Mutating a nanobody against a Porphyromonas somerae glycosyltransferase

The surface covered by the nanobody ran from the end of a helix through a short loop into a β-strand, with a few neighbouring patches alongside. It belonged to a family 2 glycosyltransferase from Porphyromonas somerae, possibly just one domain of that protein. Every structure and binding effect described here was computed rather than measured.

Target sequence: MVKSTNRMNTTKLLSIIIPAYNVAPYIGKCLDSCLNQDIPHEHYEIIVVDDGSKDDTALVVKQYCNEYPNISYHYQETVAHSSLGVLV

Starting nanobody: QVKLQESGGGLVQPGESLTLSCAVSVRGLSIKTMGWYRQAPGKQREMVASITDSGSTKYLDSVKGRFTVSRDNTKNTVKLQMNSLKPEDTAIYYCNALFETEYTVTHYWGQGTQVTVSS

A model of the two together, with the target as the first chain:
């Protein structure tokens, strides 16, 4: 039986979305800055979207995911979301 | 879909023990780390204990020696044995699971279970 209990007593969920492509040397400092907010980590999330990196970007970000439960990592091929046949 | 279900919370007196359990419903996903967080009224959520798929554990300093985390990889359950409970342990306890697929690494949360240690 799934128990639907009280939802967490938090105010708002803010999402910080970080697009990433071949930024292994820099993404760590970026994540450190996002984590160093005057907001409890349970009130916001950090979503890293990897646009098909070929360097160690995924490795660095996954290390942060292991330590910080408000960080997630999503890999995708680099795809422009556009009407058929239109590229940016 | 991933579902996390906590059980085992309740009201106890100081010095007593409780066992929290969390069953994780998952299909085709690898559960890298399972664990427990807690949030007391007016405080930030904090990690209490975690355990990796290889059995490596981490604990909040204030619970070391009193709390033990364990997991059963065949049942996808994680348990927290809480001994020598203190009023300071009063909080909502949340199950957490870190899932990794080829394309994602994401934390999932349970709804929480109340643990109250009377003063």
């Amino acid at each position: 039986m799934v128990k639907s209990t009280n939802r967490m007593n938090t105010t708002k969920l803010l999402s910080i979305i970080i697009p990433a492509y071949n930024v292994a040397p820099y993404i760590g400092k970026c994540l450190d800055s996002c984590l160093n907010q005057d907001i409890p980590h349970e009130h916001y999330e950090i979503i890293v979207v990897d646009d098909g990196s070929k360097d160690d970007t995924a490795l660095v970000v996954k290390q942060y995911c292991n330590e910080y439960p408000n960080i997630s990592y999503h890999y995708q091929e680099t795809v422009a979301h556009s009407s058929l046949g239109v590229l940016v | 879909q991933v579902k996390l279900q906590e059980s085992g919370g309740g009201l106890v007196q100081p010095g007593e023990s409780l066992t929290l359990s969390c069953a994780v419903s998952v299909r085709g996903l690898s559960i890298k780390t399972m664990g427990w967080y807690r949030q007391a009224p007016g405080k930030q959520r904090e990690m209490v204990a975690s355990i990796t798929d290889s059995g490596s554990t981490k604990y909040l300093d204030s619970v070391k020696g009193r709390f033990t985390v364990s997991r059963d990889n065949t049942k996808n359950t994680v348990k927290l044995q809480m001994n020598s409970l203190k009023p300071e342990d009063t909080a909502i306890y949340y199950c957490n699971a870190l899932f990794e697929t080829e394309y994602t690494v994401t934390h999932y949360w349970g709804q929480g279970t109340q643990v109250t240690v009377s003063s």

Residues are numbered sequentially along each chain, without an antibody numbering scheme. Initially, the binder's CDR3 paired its backbone with the target strand at Y73 and Y75, and reached the helix at K62, C65 and N66. In CDR2, K58 formed a salt bridge with target E67, while the framework met target P40, E42 and P69. Each trial mutated the best design so far and was compared with it.

Trial 1. V105Q gave a large predicted loss. The CDR3 valine had packed against target K62, C65 and Y73, between helix and strand. Glutamine kept the backbone hydrogen bond to Y73 but packed only against K62. Its flexible, polar side chain probably suited this largely nonpolar spot poorly.

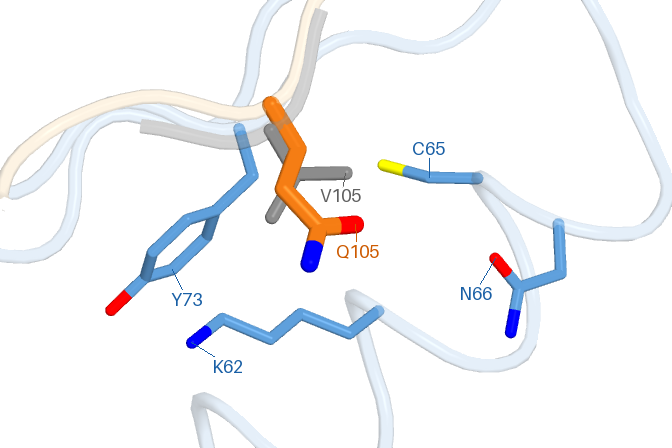
V105Q beside target K62, C65, N66 and Y73, with the old side chain gray, the new one orange and the target's residues blue. These views use one predicted model apiece and draw its polar contacts as dashes; the description keeps to bonds found in a majority of the models.

Trial 2. H107R was expected to hurt. Like the CDR3 histidine, arginine hydrogen-bonded to the backbone of target C65 and packed on P69, and it also reached the N66 backbone. However, the binder shifted. Its E102 gained a backbone hydrogen bond to target K62, but K58 and E100 lost their salt bridges and L98 left target N66. Accommodating the longer side chain apparently cost more than it brought.

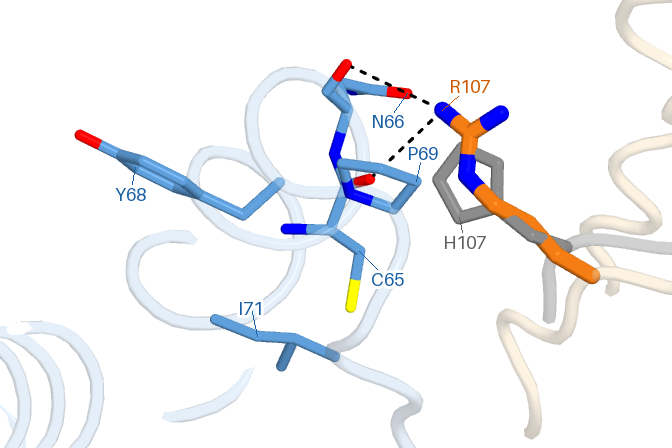
H107R with target C65, N66, Y68, P69 and I71.

Trial 3. L98P+Y103M, both in CDR3, scored below the starting design. Methionine preserved the tyrosine's packing and backbone bond with target Y75, whereas proline only grazed N66, where leucine had rested. The pose moved, and binder E100 gained packing on target K62. Proline may have distorted CDR3, although the two mutations could not be judged separately.

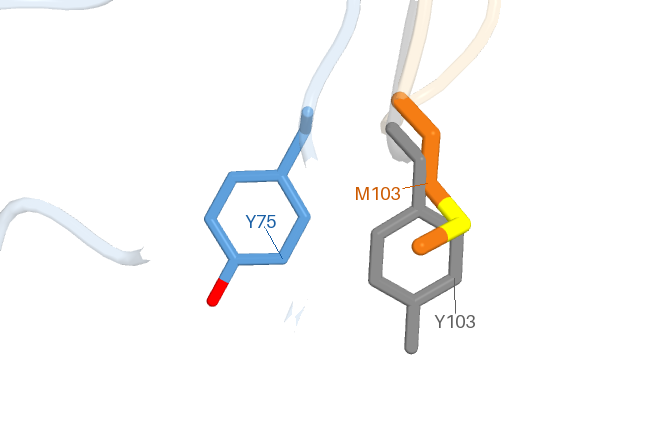
Y103M next to target Y75.

Trial 4. N96H+L98E was expected to hurt badly. In CDR3, N96 had brushed target P69 and L98 had packed on N66. The mutant could not be placed on the target with confidence, so there were no reliable new contacts to explain the loss.

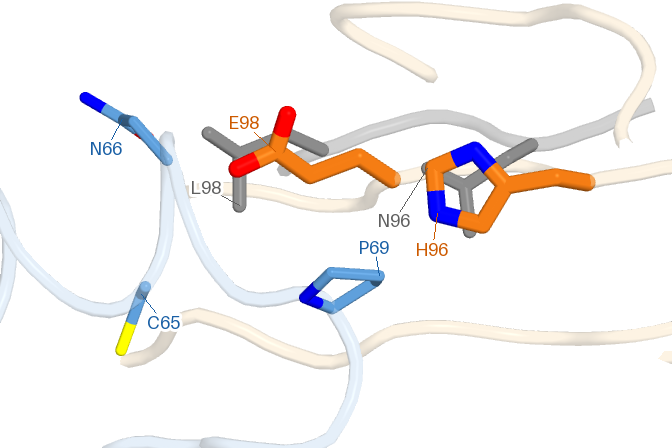
L98E and N96H with target C65, N66 and P69.

Trial 5. L98T on its own brought a predicted loss. Threonine, shorter and more polar than leucine, made no lasting contact with the target. Binder H107 and W109 picked up contacts with target I71 and R7, respectively, while T104 lost its packing on target H74. The result suggested that leucine's nonpolar reach toward N66 was useful.

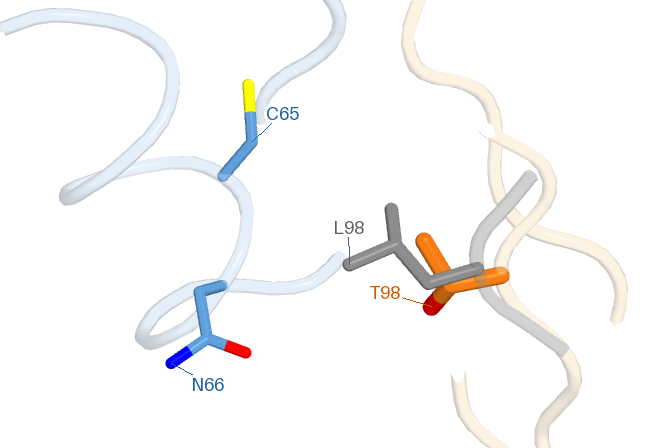
L98T near target C65 and N66.

Trial 6. K58H scored below the starting design. The CDR2 lysine's salt bridge to target E67 disappeared, and histidine found no stable partner, although binder E100 gained packing on target K62. Being shorter and mostly uncharged at neutral pH, histidine was probably a poor match for the glutamate.

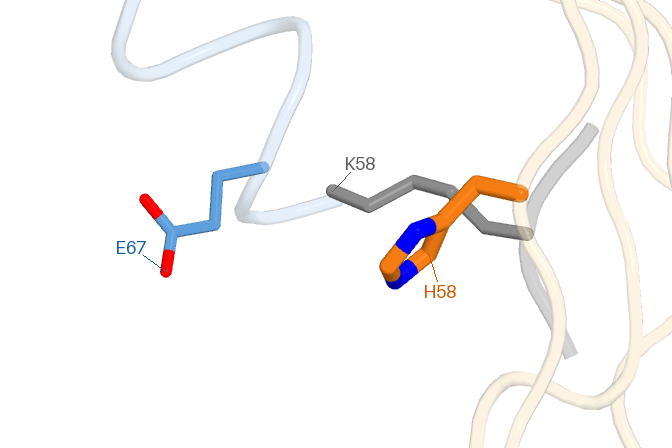
K58H and target E67.

Trial 7. T106Q produced a predicted gain and became the best design so far. This CDR3 threonine had only skimmed S72 and H74 on the target strand. Glutamine packed against S72, and the pose adjusted. Its extra length plausibly let it lie across a surface that threonine could hardly reach.

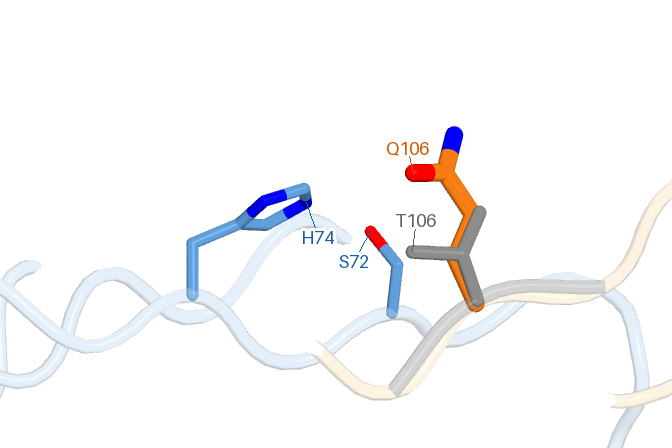
T106Q with target S72 and H74.

Trial 8. K58R scored level with the T106Q design and was not kept. Arginine retained the salt bridge to target E67, suggesting that either long, positively charged side chain could serve here.

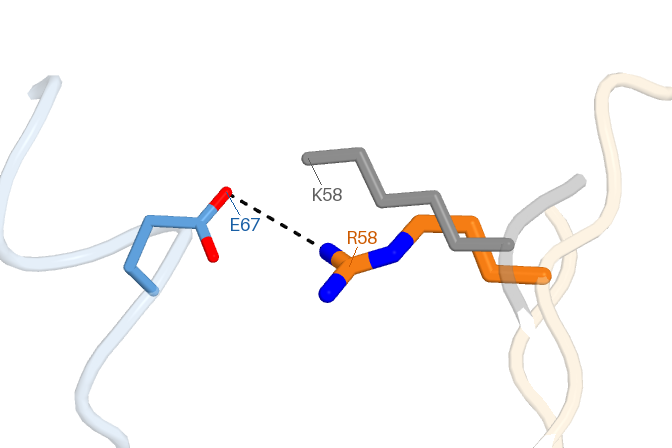
K58R and target E67.

Trial 9. With K58L came a large predicted loss. Leucine could not replace the salt bridge to target E67 and had no persistent target contact. Together with the histidine and arginine results, this pointed to a preference for positive charge at position 58, though the contacts did not explain the size of the drop.

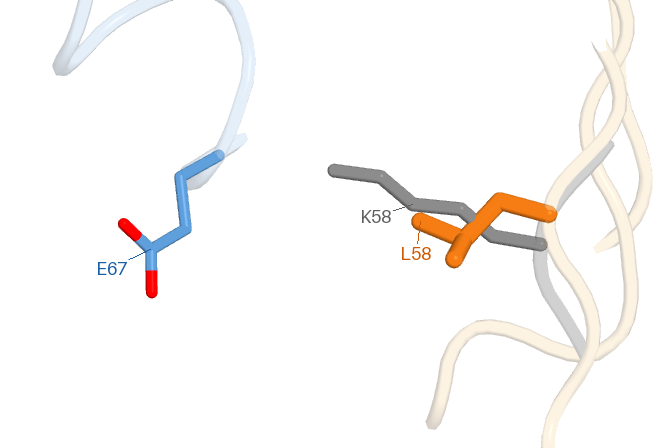
K58L and target E67.

Trial 10. E100Y+V105T scored far below the best design so far. In CDR3, it removed the charge that paired with target K62 and put a hydroxyl into the valine's site against K62, C65 and Y73. Either change could have been damaging, but no dependable pose emerged to distinguish them.

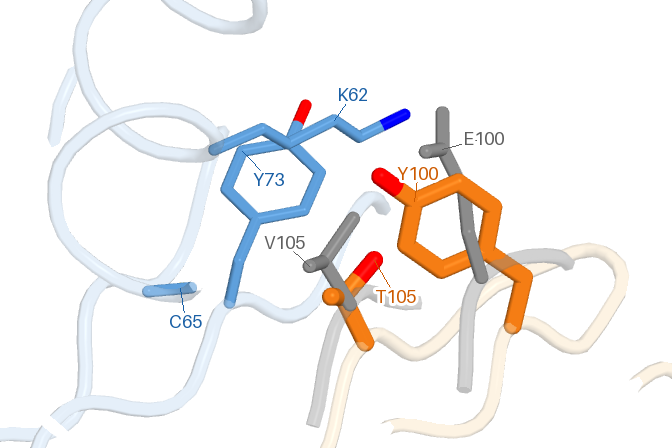
V105T and E100Y with target K62, C65 and Y73.

Trial 11. V105A was expected to help, and it joined T106Q in the best design so far. Alanine kept the packing on target C65 and the backbone bond to Y73, but gave up valine's packing on K62 and Y73. Binder E100 exchanged its salt bridge with target K62 for packing, T101 and E102 gained backbone hydrogen bonds to that lysine, and Q106 left target S72. The small side chain may have let CDR3 settle differently around the lysine while, unlike glutamine, still covering C65.

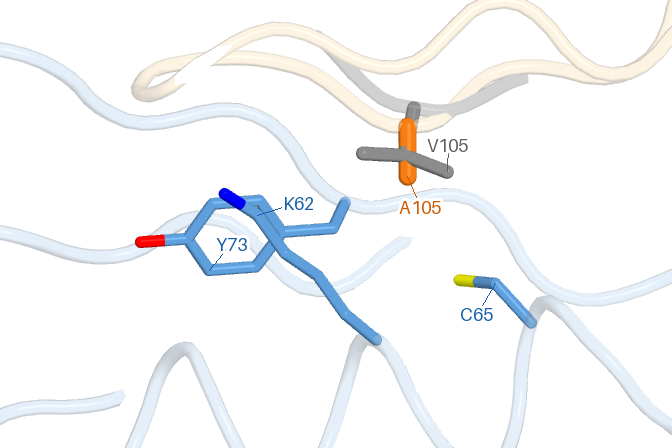
V105A with target K62, C65 and Y73.

Trial 12. N96P caused a large predicted loss. Asparagine had made only a glancing contact with target P69, and proline made no consistent one. The binder moved, and its Q106 lost a hydrogen bond to target H74 that was present in the best design so far. Because proline restricts the backbone and lacks an amide hydrogen, it may have disturbed the base of CDR3.

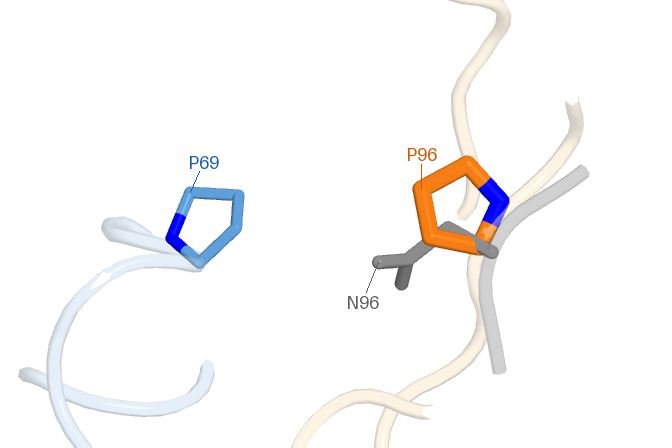
N96P near target P69.

Trial 13. L98Q+Q106N was expected to hurt. Q98 replaced leucine's packing on target N66 with a hydrogen bond, while the shorter N106 lost the bond to H74 and scarcely reached S72. Binder K32 also bonded to target N66, and Y108 packed on target N6. These additions evidently did not compensate, but neither mutation could be singled out as the cause.

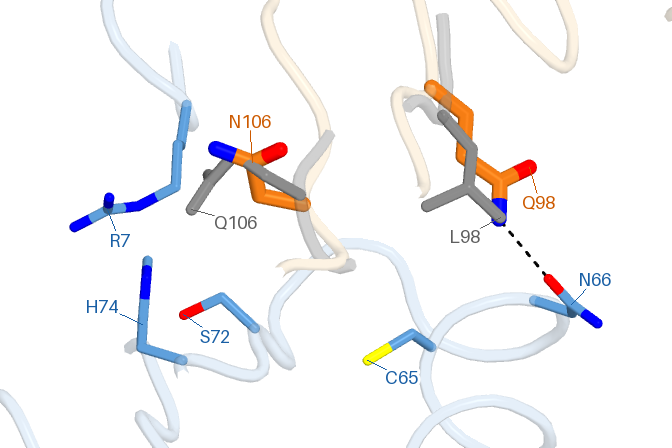
L98Q and Q106N with target R7, C65, N66, S72 and H74.

Trial 14. Y108F left predicted binding essentially unchanged and was not carried forward. The CDR3 tyrosine had no regular target contact, whereas phenylalanine packed on target N6. Binder Q106 traded its hydrogen bond with target H74 for packing on S72. The tyrosine's hydroxyl therefore seemed dispensable.

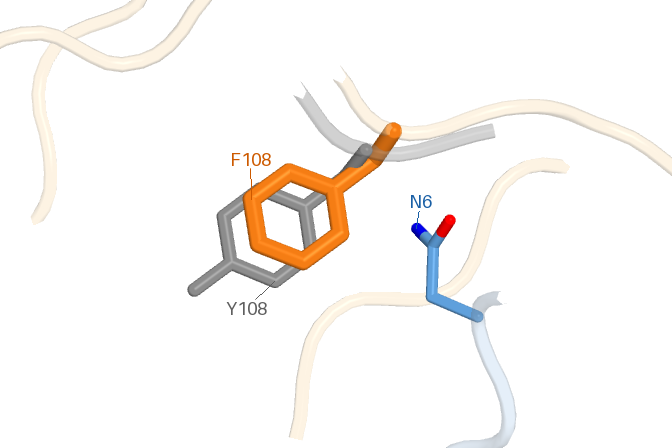
Y108F beside target N6.

Trial 15. N96Y+E100D scored below the best design so far. Y96 lost asparagine's faint contact with target P69, while D100 kept the packing on K62 and added a salt bridge to it. Binder A105 and H107 gained contacts too, but the hydrogen bonds from E102 to target K62 and from Q106 to target H74 went missing. A bulky ring at the base of CDR3 might have outweighed the new ion pair, although neither mutation was tested alone.

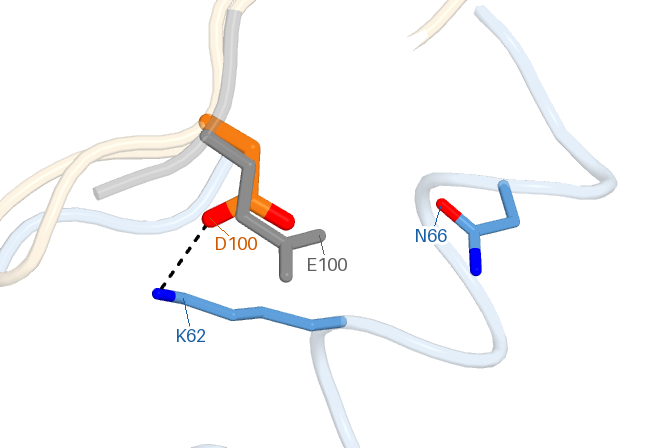
E100D with target K62 and N66.

Trial 16. T101S made no appreciable predicted difference, so threonine stayed. This CDR3 position bonded to target K62 through its backbone, which serine could do equally well. Binder Q106 again lost its hydrogen bond to target H74, suggesting that this bond mattered little by itself.

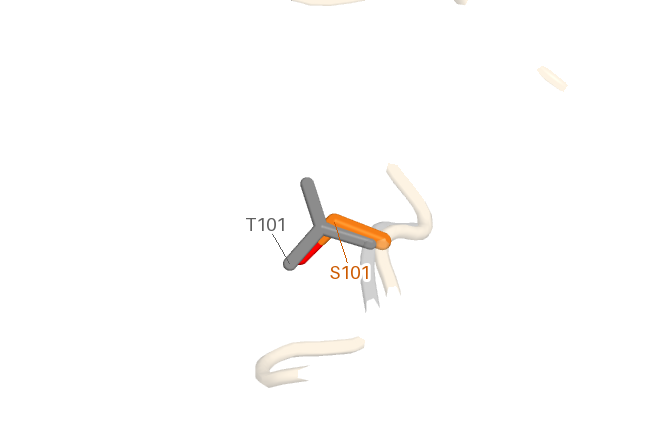
T101S, with no target residue close enough to be drawn.

Trial 17. A105W+H107F led to a large predicted loss. The original residues had held CDR3 against target C65, P69 and Y73. The mutant adopted a different pose, with W105 packing on target I17, P19 and L87, F107 packing on I17, and their backbones bonding to I17 and S15, respectively. Tryptophan may have been too large for the original site, and phenylalanine could not supply histidine's side-chain hydrogen bond, but their effects were not separable.

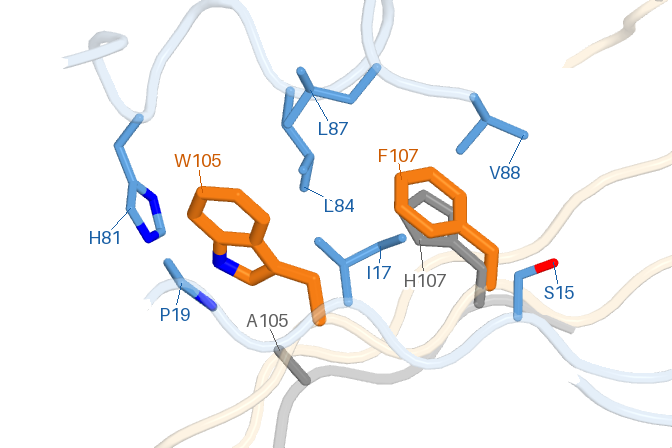
A105W and H107F with target S15, I17, P19, H81, L84, L87 and V88, the old binder being laid onto the new pose.

Trial 18. L29E+A105Y scored above the best design so far and replaced it. Position 29, in CDR1, had no steady contact with the target before or after. Y105 kept the backbone bond to target Y73, packed against K62, C65, N66 and Y73, and hydrogen-bonded to N66. As the pose shifted, binder E100 went from packing on target K62 back to a salt bridge, T101 and E102 lost their bonds to that lysine, and Q106 returned to target S72. The contacts suggested that tyrosine filled the site with a nonpolar ring and a useful polar tip, but a contribution from L29E could not be excluded.

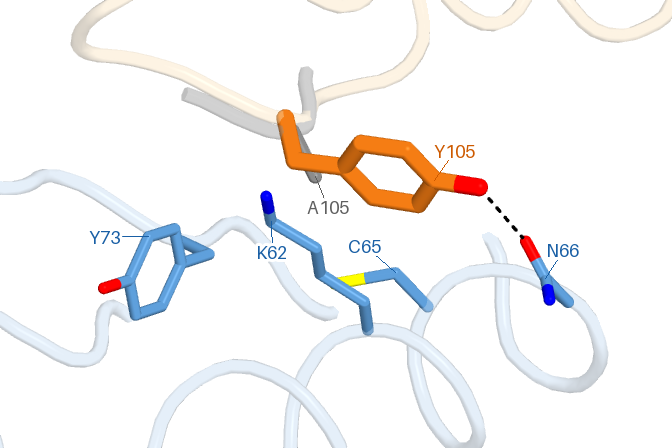
A105Y with target K62, C65, N66 and Y73.

The best design overall carried L29E+V105Y+T106Q relative to the start. It scored far above the starting nanobody, and its interface was predicted with confidence.

Final nanobody: QVKLQESGGGLVQPGESLTLSCAVSVRGESIKTMGWYRQAPGKQREMVASITDSGSTKYLDSVKGRFTVSRDNTKNTVKLQMNSLKPEDTAIYYCNALFETEYTYQHYWGQGTQVTVSS

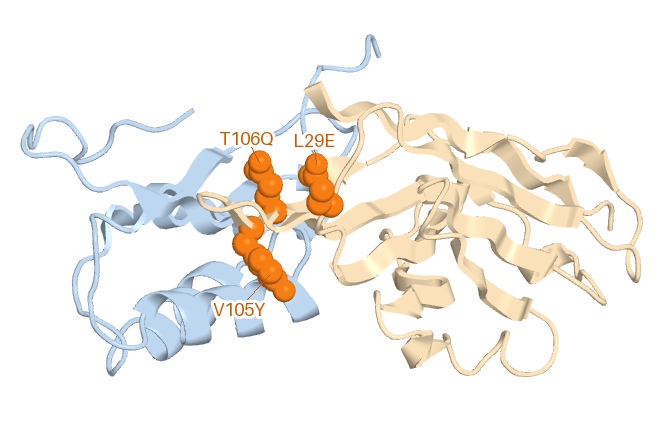
The whole final complex, with the target pale blue, the binder pale orange and the side chains that differ from the start as orange spheres.

Against this target, the predictions favored a CDR3 that paired its backbone with target Y73 and Y75 through binder positions 105 and 103, while covering the adjacent helix. Position 105 did well with side chains that packed on target C65: alanine improved on valine, and tyrosine, introduced alongside L29E, featured in the best design. Around it, the preferred binder residues were glutamine at 106 over target S72, histidine at 107 against C65 and P69, leucine at 98 on N66, and an acidic residue at 100 facing K62. Lysine or arginine was favored at 58, although the salt bridge to target E67 was not among the final model's contacts. Framework residues Y37, Q39, Q44, R45, Y94, W109 and Q111, none of them varied, completed the interface at target R7–N9, P40, E42 and P69.

The predictions argued against glutamine at 105, arginine at 107, threonine at 98, proline at 96 and removing the positive charge at 58. Every other replacement at 96 or 98 also fared poorly, as did tryptophan at 105 with phenylalanine at 107, though these were tested only in pairs. An added hydrogen bond or salt bridge did not ensure a predicted gain when other contacts were lost.